The starting design is a 68-residue minibinder that lays its second and third helices against a largely helical surface of a MAPEG family protein from Mycosphaerellales.

Target sequence: MPFNVPLLTIALYYVLAQYPHGHAVWVATHGNVAGHDNRNPTASSIQANFKRSLTEREYAAWERAQSCHRNHLENMPLLVAAVFAGLLAENQMGSRGDVGLTAFCVGWMVIRVLYTANYLTTETQGWSYVRSGLYFAGTLWAMSVLGRAAWVLGS

Starting binder sequence: DEEEEEFKSMSPSQQQIVIWIRVLEAALEILQSLKDEVDDGGGDDLDQIIIDFLIKLVKFALKQLKDA

Structure prediction before any mutation:
């Protein structure tokens, strides 16, 4: 493979993290993103304007999309830490083994695509538990890789 | 063609459901392939448990969307 998959994963995840923000703007402008008034760039003024102009359902969808965006960015450091620690550990191990970094990277992207899909489309509490399961699974997996890498690098 | 025209005639919410079924089906295939790779490579037991959980979760979500 011509690319380092774990490093590429960081870039791909950053792109995925931006999708909810674009979706939120699209919902709030009813598909007219180019006509959006950008005179008040602060989050509070934008939120107040949308609260007055959107239906209750549209505003809730916007809020979910913004929350999804923030969650992705909040979890970026965990991914980056696991990727770099895993890369260092696997380089030290060479052909003797790995810490499961590549499988984790594939799994992380699958989890986060599904997390995004759930967050943007669900309006029921039952489906929100599926989202929590996805979040927990991804976090546990990242921590496991990080822990395995820490063990390798510490010996 | 006929699938494209059916898709375009759907409401935005129906189109979104169809897209996410296709995404979930792709995710299931990826997860099953990943499980085989991890199992064959003697991967960590915790990773195998997490992948199994994810496969079950995707299958549950697909059933709910297809039954709707």
């Amino acid at each position: 493979m011509p690319f380092n998959v774990p490093l590429l994963t960081i870039a791909l995840y950053y792109v995925l993290a931006q999708y909810p923000h674009g979706h939120a703007v699209w919902v709030a402008t009813h598909g007219n993103v180019a006509g959006h008034d950008n005179r008040n760039p602060t989050a509070s003024s934008i939120q107040a304007n949308f609260k007055r102009s959107l239906t209750e359902r549209e505003y809730a969808a916007w809020e979910r999309a913004q929350s999804c965006h923030r969650n992705h960015l909040e979890n970026m450091p965990l991914l980056v830490a696991a990727v770099f620690a895993g890369l260092l550990a696997e380089n030290q191990m060479g052909s003797r083994g790995d810490v499961g970094l590549t499988a984790f990277c594939v799994g992380w992207m699958v989890i986060r695509v599904l997390y995004t899909a759930n967050y943007l489309t669900t309006e029921t509490q039952g489906w929100s538990y599926v989202r929590s399961g996805l979040y927990f699974a991804g976090t546990l997996w990242a921590m496991s890789v990080l822990g395995r890498a820490a063990w390798v690098l510490g010996s | 063609d006929e699938e494209e025209e059916e898709f375009k005639s759907m409401s935005p919410s129906q189109q979104q459901i169809v897209i996410w079924i296709r995404v979930l089906e792709a995710a299931l295939e990826i997860l099953q392939s990943l499980k085989d790779e991890v199992d064959d490579g003697g991967g960590d037991d915790l990773d195998q448990i997490i992948i199994d959980f994810l496969i079950k979760l995707v299958k549950f979500a697909l059933k709910q969307l297809k039954d709707a």

Along the binder's helix 2, W20, A27, I30, L31 and L34 cover the target from T121 back to A103. In helix 3, L46, I50, I51, F53, L54, L57 and A61 follow a mostly nonpolar track from target S144 past W141 to W127. Binder D44 and D47 form salt bridges with target R148, and D47 also hydrogen bonds to target W141.

All structures here are computed, and every change in binding reflects a prediction of the interface rather than a measurement. Each variant is built on the best design so far, the incumbent, and compared with it. Substitutions are always in the binder.

The first variant combines A27->S and I50->P. A27 rests on target L114, and I50 on target L140 and W141. The predicted binding outlook is strongly negative, and no reliable bound arrangement emerges. Proline lacks the amide hydrogen a helix needs and may distort helix 3, while serine brings a hydroxyl to a nonpolar contact. Either could contribute.

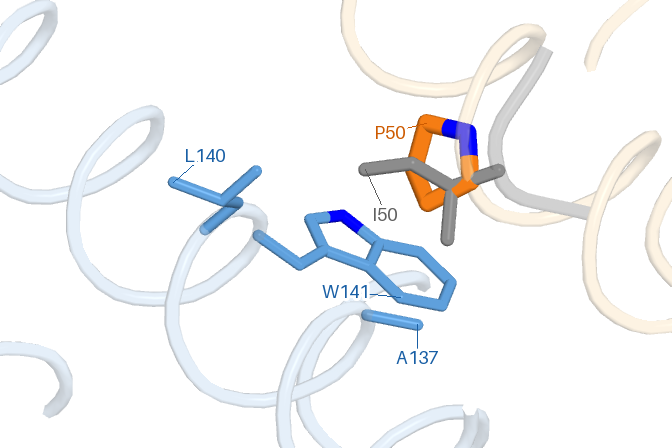
I50->P near target A137, L140 and W141, with the old side chain gray, the new one orange and target residues blue. Each close-up shows one of several predicted models, with close polar atoms joined by dashes; the text follows the consensus of the predictions, so the two can differ.

E37->Y replaces a helix 2 glutamate that has no steady contact with the target. Binding is predicted to improve, and the variant becomes the incumbent. Y37 settles against target A103. An aromatic ring can probably cover this small nonpolar side chain in a way that a water-seeking carboxylate cannot.

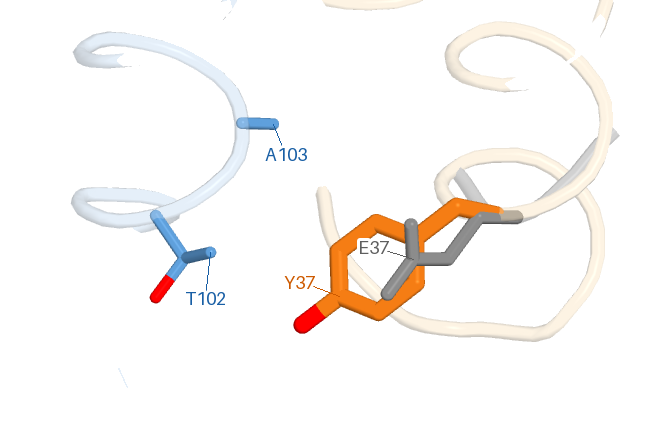
E37->Y beside target T102 and A103.

The binder is next changed by Y37->Q and L54->W, where the tyrosine meets target A103 and the leucine meets target I111 and W141. What follows in the prediction is severe impairment, with no trustworthy placement of the binder. Tryptophan may be too large for the middle of the interface, but the ring at 37 disappears at the same time, so the causes cannot be separated.

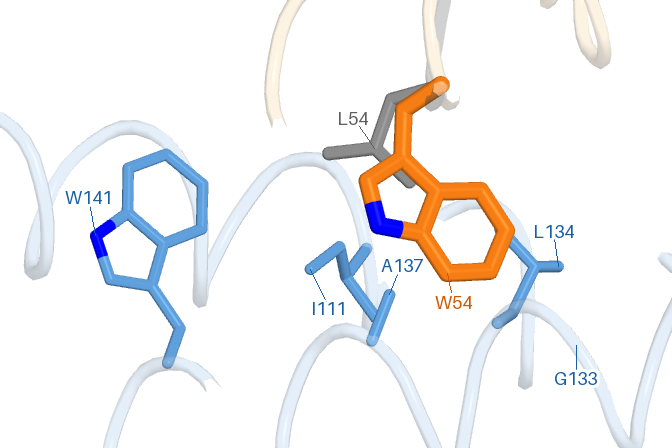
L54->W laid onto the earlier design's pose, among target I111, L134, A137 and W141.

A27->P and I50->M alter the residues lying against target L114 and W141, respectively. The pair seems unfavorable to predicted binding. P27 still meets target L114, and M50 reaches target A137, L140 and W141. Elsewhere, however, Y37 loses target A103, F53 loses target G133 and L54 loses target W141. A proline bend or the longer methionine may shift how the helices sit.

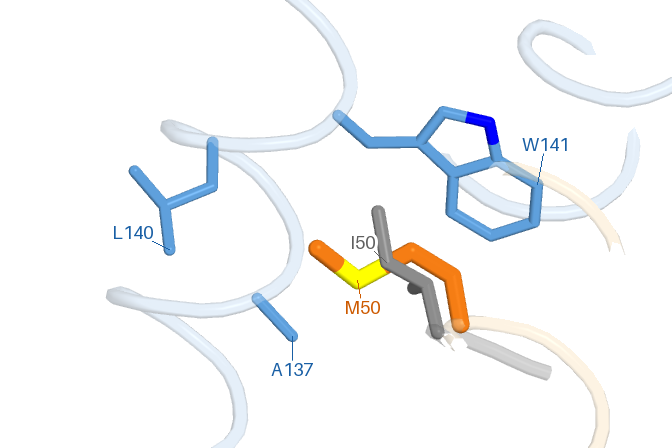
I50->M with target A137, L140 and W141.

I51->V trims a side chain that leans on target W141. In this variant the binder's modelled hold is essentially unchanged, and the incumbent stays. Valine still reaches the target tryptophan, which suggests that isoleucine's extra carbon adds little.

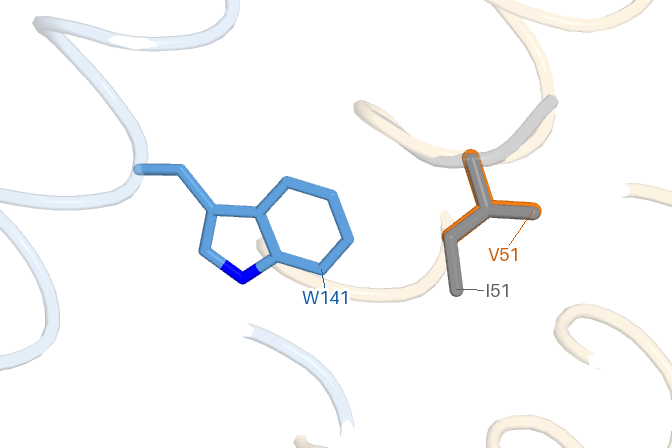
I51->V next to target W141.

V38->I enlarges a helix 2 residue that only grazes target A103. This binder is predicted to engage the target less tightly than the incumbent does. I38 makes fuller contact with target A103 and reaches target W141, but I51 loses its own contact with that ring. The added bulk may simply displace a neighbor.

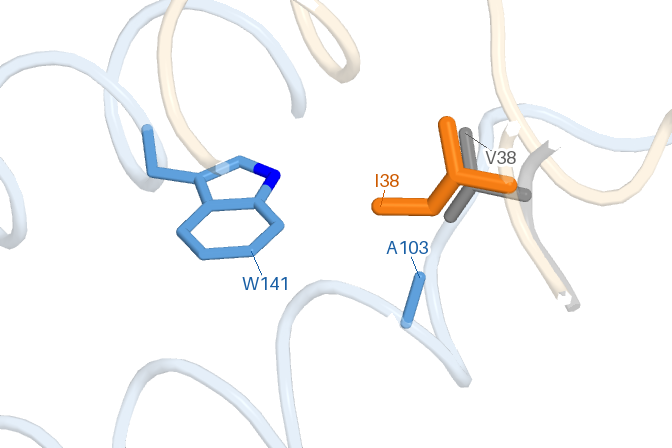
V38->I with target A103 and W141.

L34->A comes together with F53->Q. L34 covers target A103 and V106, while F53 lies over target G133 and A137. The computed outlook is sharply negative, and the complex has no dependable geometry. Both substitutions withdraw nonpolar surface, one from each helix, and probably leave these small target residues poorly covered. Their separate costs are unknown.

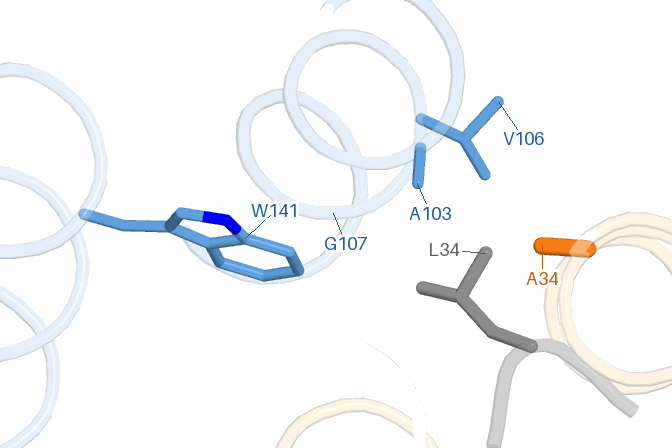
L34->A near target A103, V106, G107 and W141.

L34->Y, made alone, puts an aromatic ring in place of the same leucine over target A103 and V106. The prediction calls binding greatly weakened, again without a credible bound position. The rigid ring and its hydroxyl probably do not fit the space available. Together with the alanine variant, this suggests a site suited to a medium-sized aliphatic side chain.

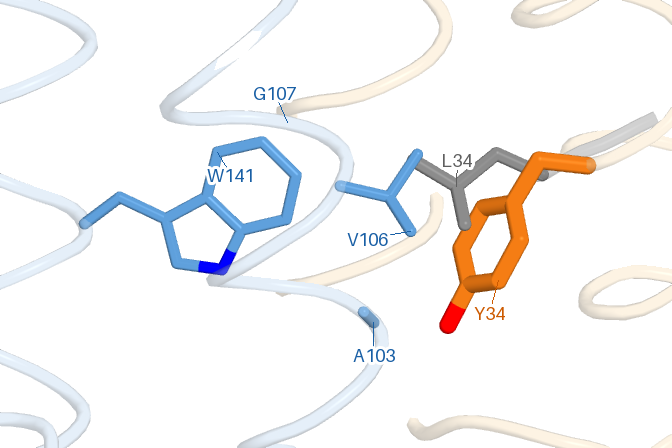
L34->Y near target A103, V106, G107 and W141.

The binder is then changed by D47->E, lengthening the aspartate that touches and hydrogen bonds to target W141 and pairs with target R148. The predicted consequence is a large impairment, and the binder no longer finds a well-defined seat. Because the charge is preserved, geometry is the likely cause: an extra methylene may carry the carboxylate beyond the spot where it can serve both partners.

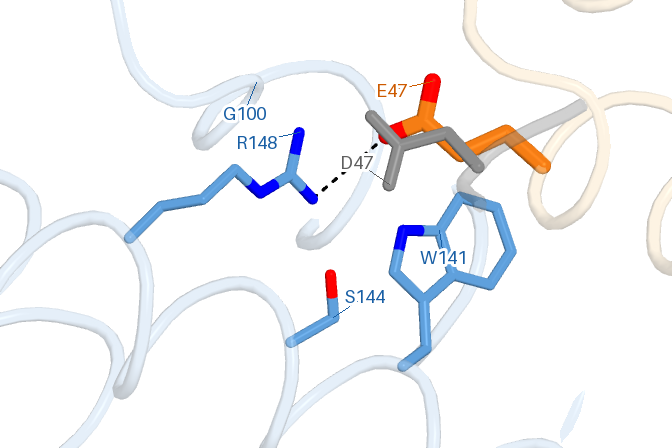
D47->E with target W141, S144 and R148.

V23->I and L46->F enlarge a residue that brushes target V113 and L114 and another that rests on target S144. Together they appear favorable to computed binding, and both join Y37 in the incumbent. I23 remains a glancing contact, whereas F46 keeps target S144 and adds target L140. The ring's wider nonpolar coverage is a plausible explanation, although neither substitution is tested alone.

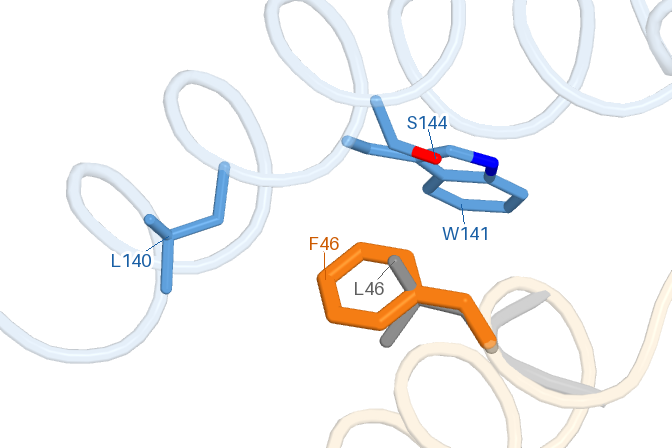
L46->F beside target L140, W141 and S144.

A61->L extends an alanine that touches target W127 near the end of helix 3. The predicted hold is about the same, so alanine is retained. L61 meets target V130 as well as W127. The site evidently has room for more side chain, but the contacts do not explain why filling it brings no gain.

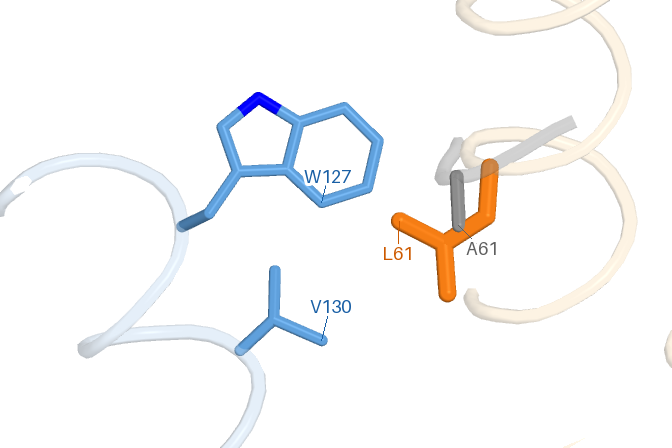
A61->L with target W127 and V130.

L57->Y and Q64->R replace a leucine on target V130 and L134 and a loop glutamine on target W127. The binder bearing both is expected to engage less tightly than the incumbent. Y57 keeps the leucine's partners and adds target L114 and W127, while R64 stays on target W127 and binder F60 joins it there. A27, however, loses target L114. The tyrosine may crowd helix 2 away from the surface, though the arginine could share responsibility.

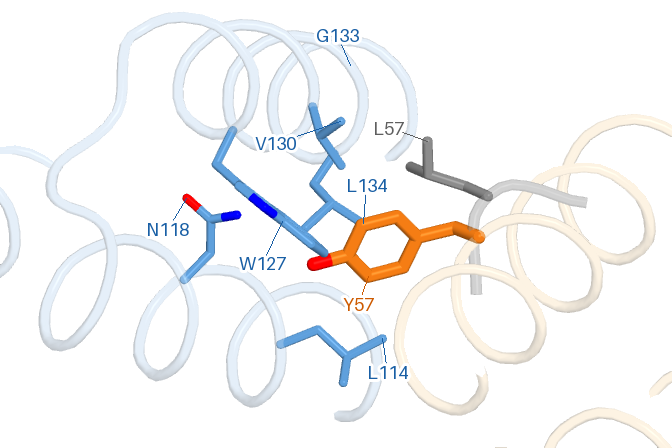
L57->Y among target L114, W127, V130 and L134.

L31->I exchanges a leucine on target V110 for its isomer. The predicted outlook is negative. I31 still touches target V110, so the contacts offer no explanation. Branching next to the backbone may give a poorer fit or a less stable helix.

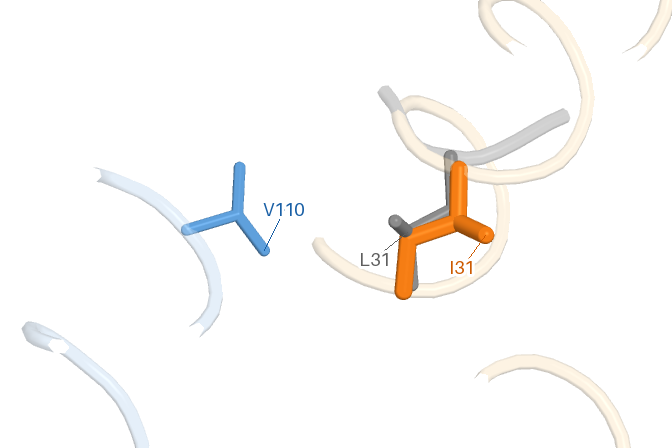
L31->I against target V110.

L24->Y replaces a helix 2 leucine that only skims target L114. The computed call is improved binding, and Y24 enters the incumbent. The tyrosine lies against target L114 and W127 and hydrogen bonds to the backbone of target L114. Nearby, A61 gains target V130 and Q64 releases target W127. Tyrosine seems well matched here, with a ring to cover nonpolar surface and a hydroxyl that finds a partner.

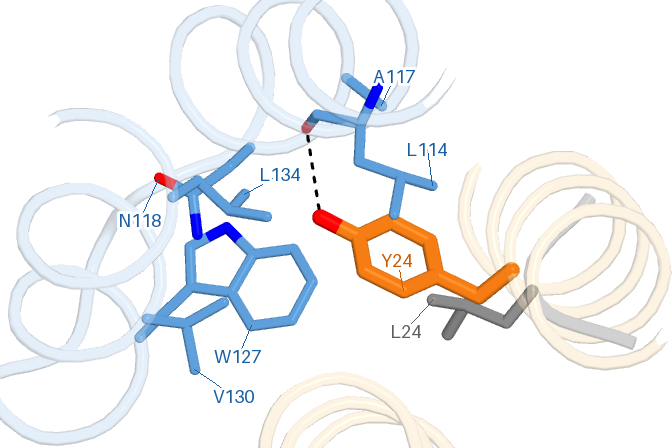
L24->Y among target L114, A117, N118 and W127.

The binder is changed by W20->A and L65->P, removing a tryptophan from target A117 and T121 and a loop leucine from target W127. What follows is a predicted enhancement, and both are carried forward. A20 only lightly touches target A117, T121 and W127, and P65 just brushes target T124 and W127. Y37 gains target T102, while I30 loses target V110. Less bulk at this end may let the helices settle differently, but the contacts do not clearly account for the gain or assign it to either substitution.

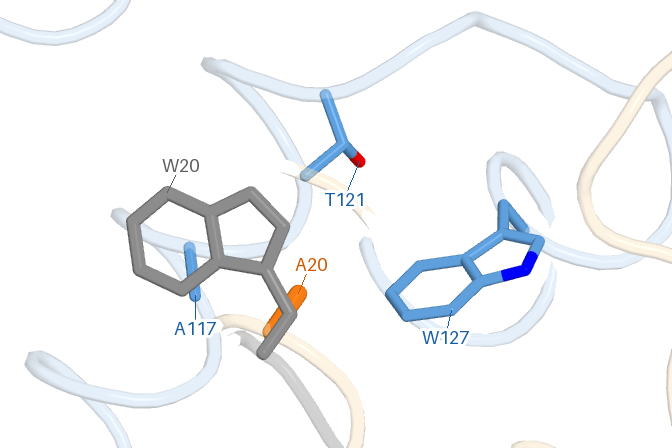
W20->A near target A117, T121 and W127.

L57->I alters a leucine now spanning target V130, G133 and L134. Placed in the incumbent, it seems inconsequential for predicted binding and is not adopted. I57 retains only target L134. An aliphatic side chain of this size apparently suffices even with narrower coverage.

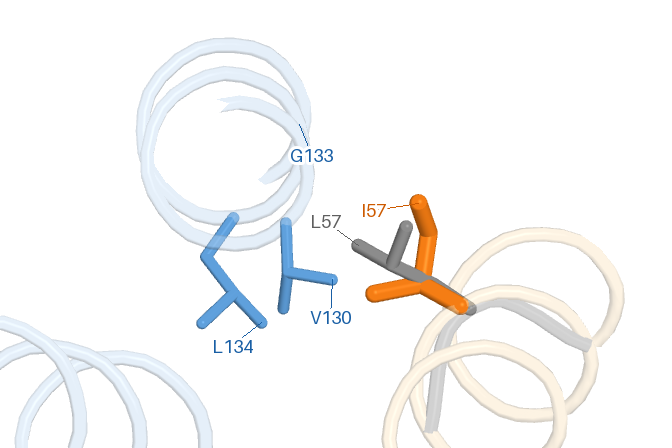
L57->I with target V130, G133 and L134.

F53->Y adds a hydroxyl to the ring over target G133 and A137, and K66->Q changes a loop lysine with no lasting target contact. The modelled hold is much as before, and the incumbent stands. Y53 keeps the same partners, and Q66 makes faint contact with target W127. Either ring can probably lie flat over the shallow surface left by glycine and alanine.

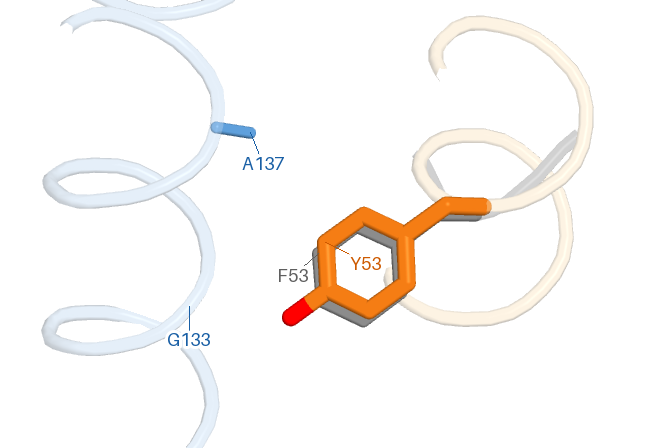
F53->Y over target G133 and A137.

I51->Y and F60->Y introduce tyrosines where isoleucine meets target W141 and phenylalanine meets target V130. This binder is predicted to engage less tightly than the incumbent. Each tyrosine keeps its predecessor's partner, but L34 loses target A103, and Y37 loses target T102 and A103. Extra bulk at 51 may lift that end of helix 2, although an effect of the hydroxyl at 60 cannot be excluded.

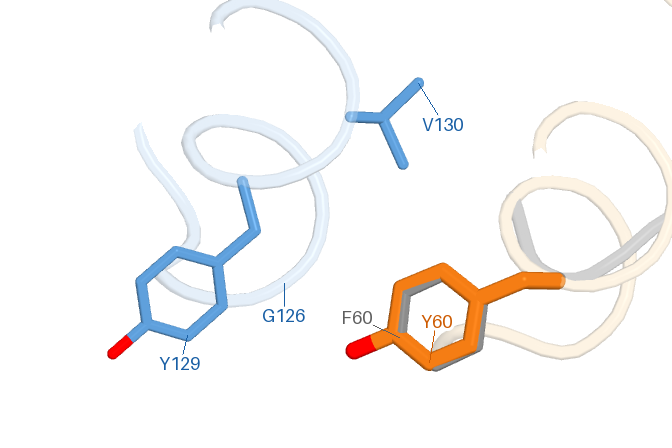
F60->Y near target G126, Y129 and V130.

The best design overall carries W20->A, V23->I, L24->Y, E37->Y, L46->F and L65->P. Its predicted binding is far better than that of the start, and its modelled interface is confident, including a hydrogen bond from binder Q16 to target H23.

Final binder sequence: DEEEEEFKSMSPSQQQIVIAIRIYEAALEILQSLKDYVDDGGGDDFDQIIIDFLIKLVKFALKQPKDA

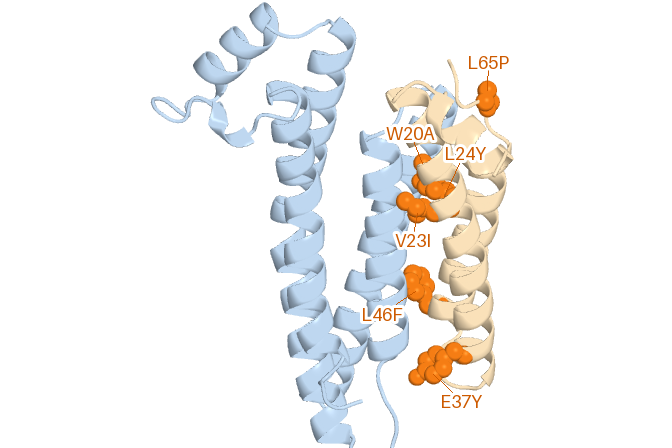
The whole final complex, with the target pale blue, the binder pale orange and side chains that differ from the start as orange spheres.

For this target, the predictions favor a closely fitted nonpolar face on two helices, anchored by a short acidic side chain. Aspartate at binder position 47 serves target W141 and R148, with D44 also pairing with the arginine. Leucine suits position 31 against target V110 and position 34 against target A103 and V106. The best design also keeps alanine at 27, isoleucine at 50 and leucine at 54, though these are varied only in pairs. Positions 51, 57 and 61 accept some aliphatic variation, and 53 appears to accept either phenylalanine or tyrosine.

Around this core, the predictions favor tyrosine at 24, where it reaches the backbone of target L114, and at 37, over target T102 and A103. Phenylalanine at 46 with isoleucine at 23, and alanine at 20 with proline at 65, are favored as pairs. The predictions disfavor glutamate at 47, tyrosine at 34 and isoleucine at 31 or 38. They also weigh against combinations that put proline inside either helix, strip nonpolar surface from 34 and 53, or place larger aromatic side chains at 51, 54 or 57. A new contact seems most useful where the surface has room for it, and often a poor trade where it dislodges a neighbor.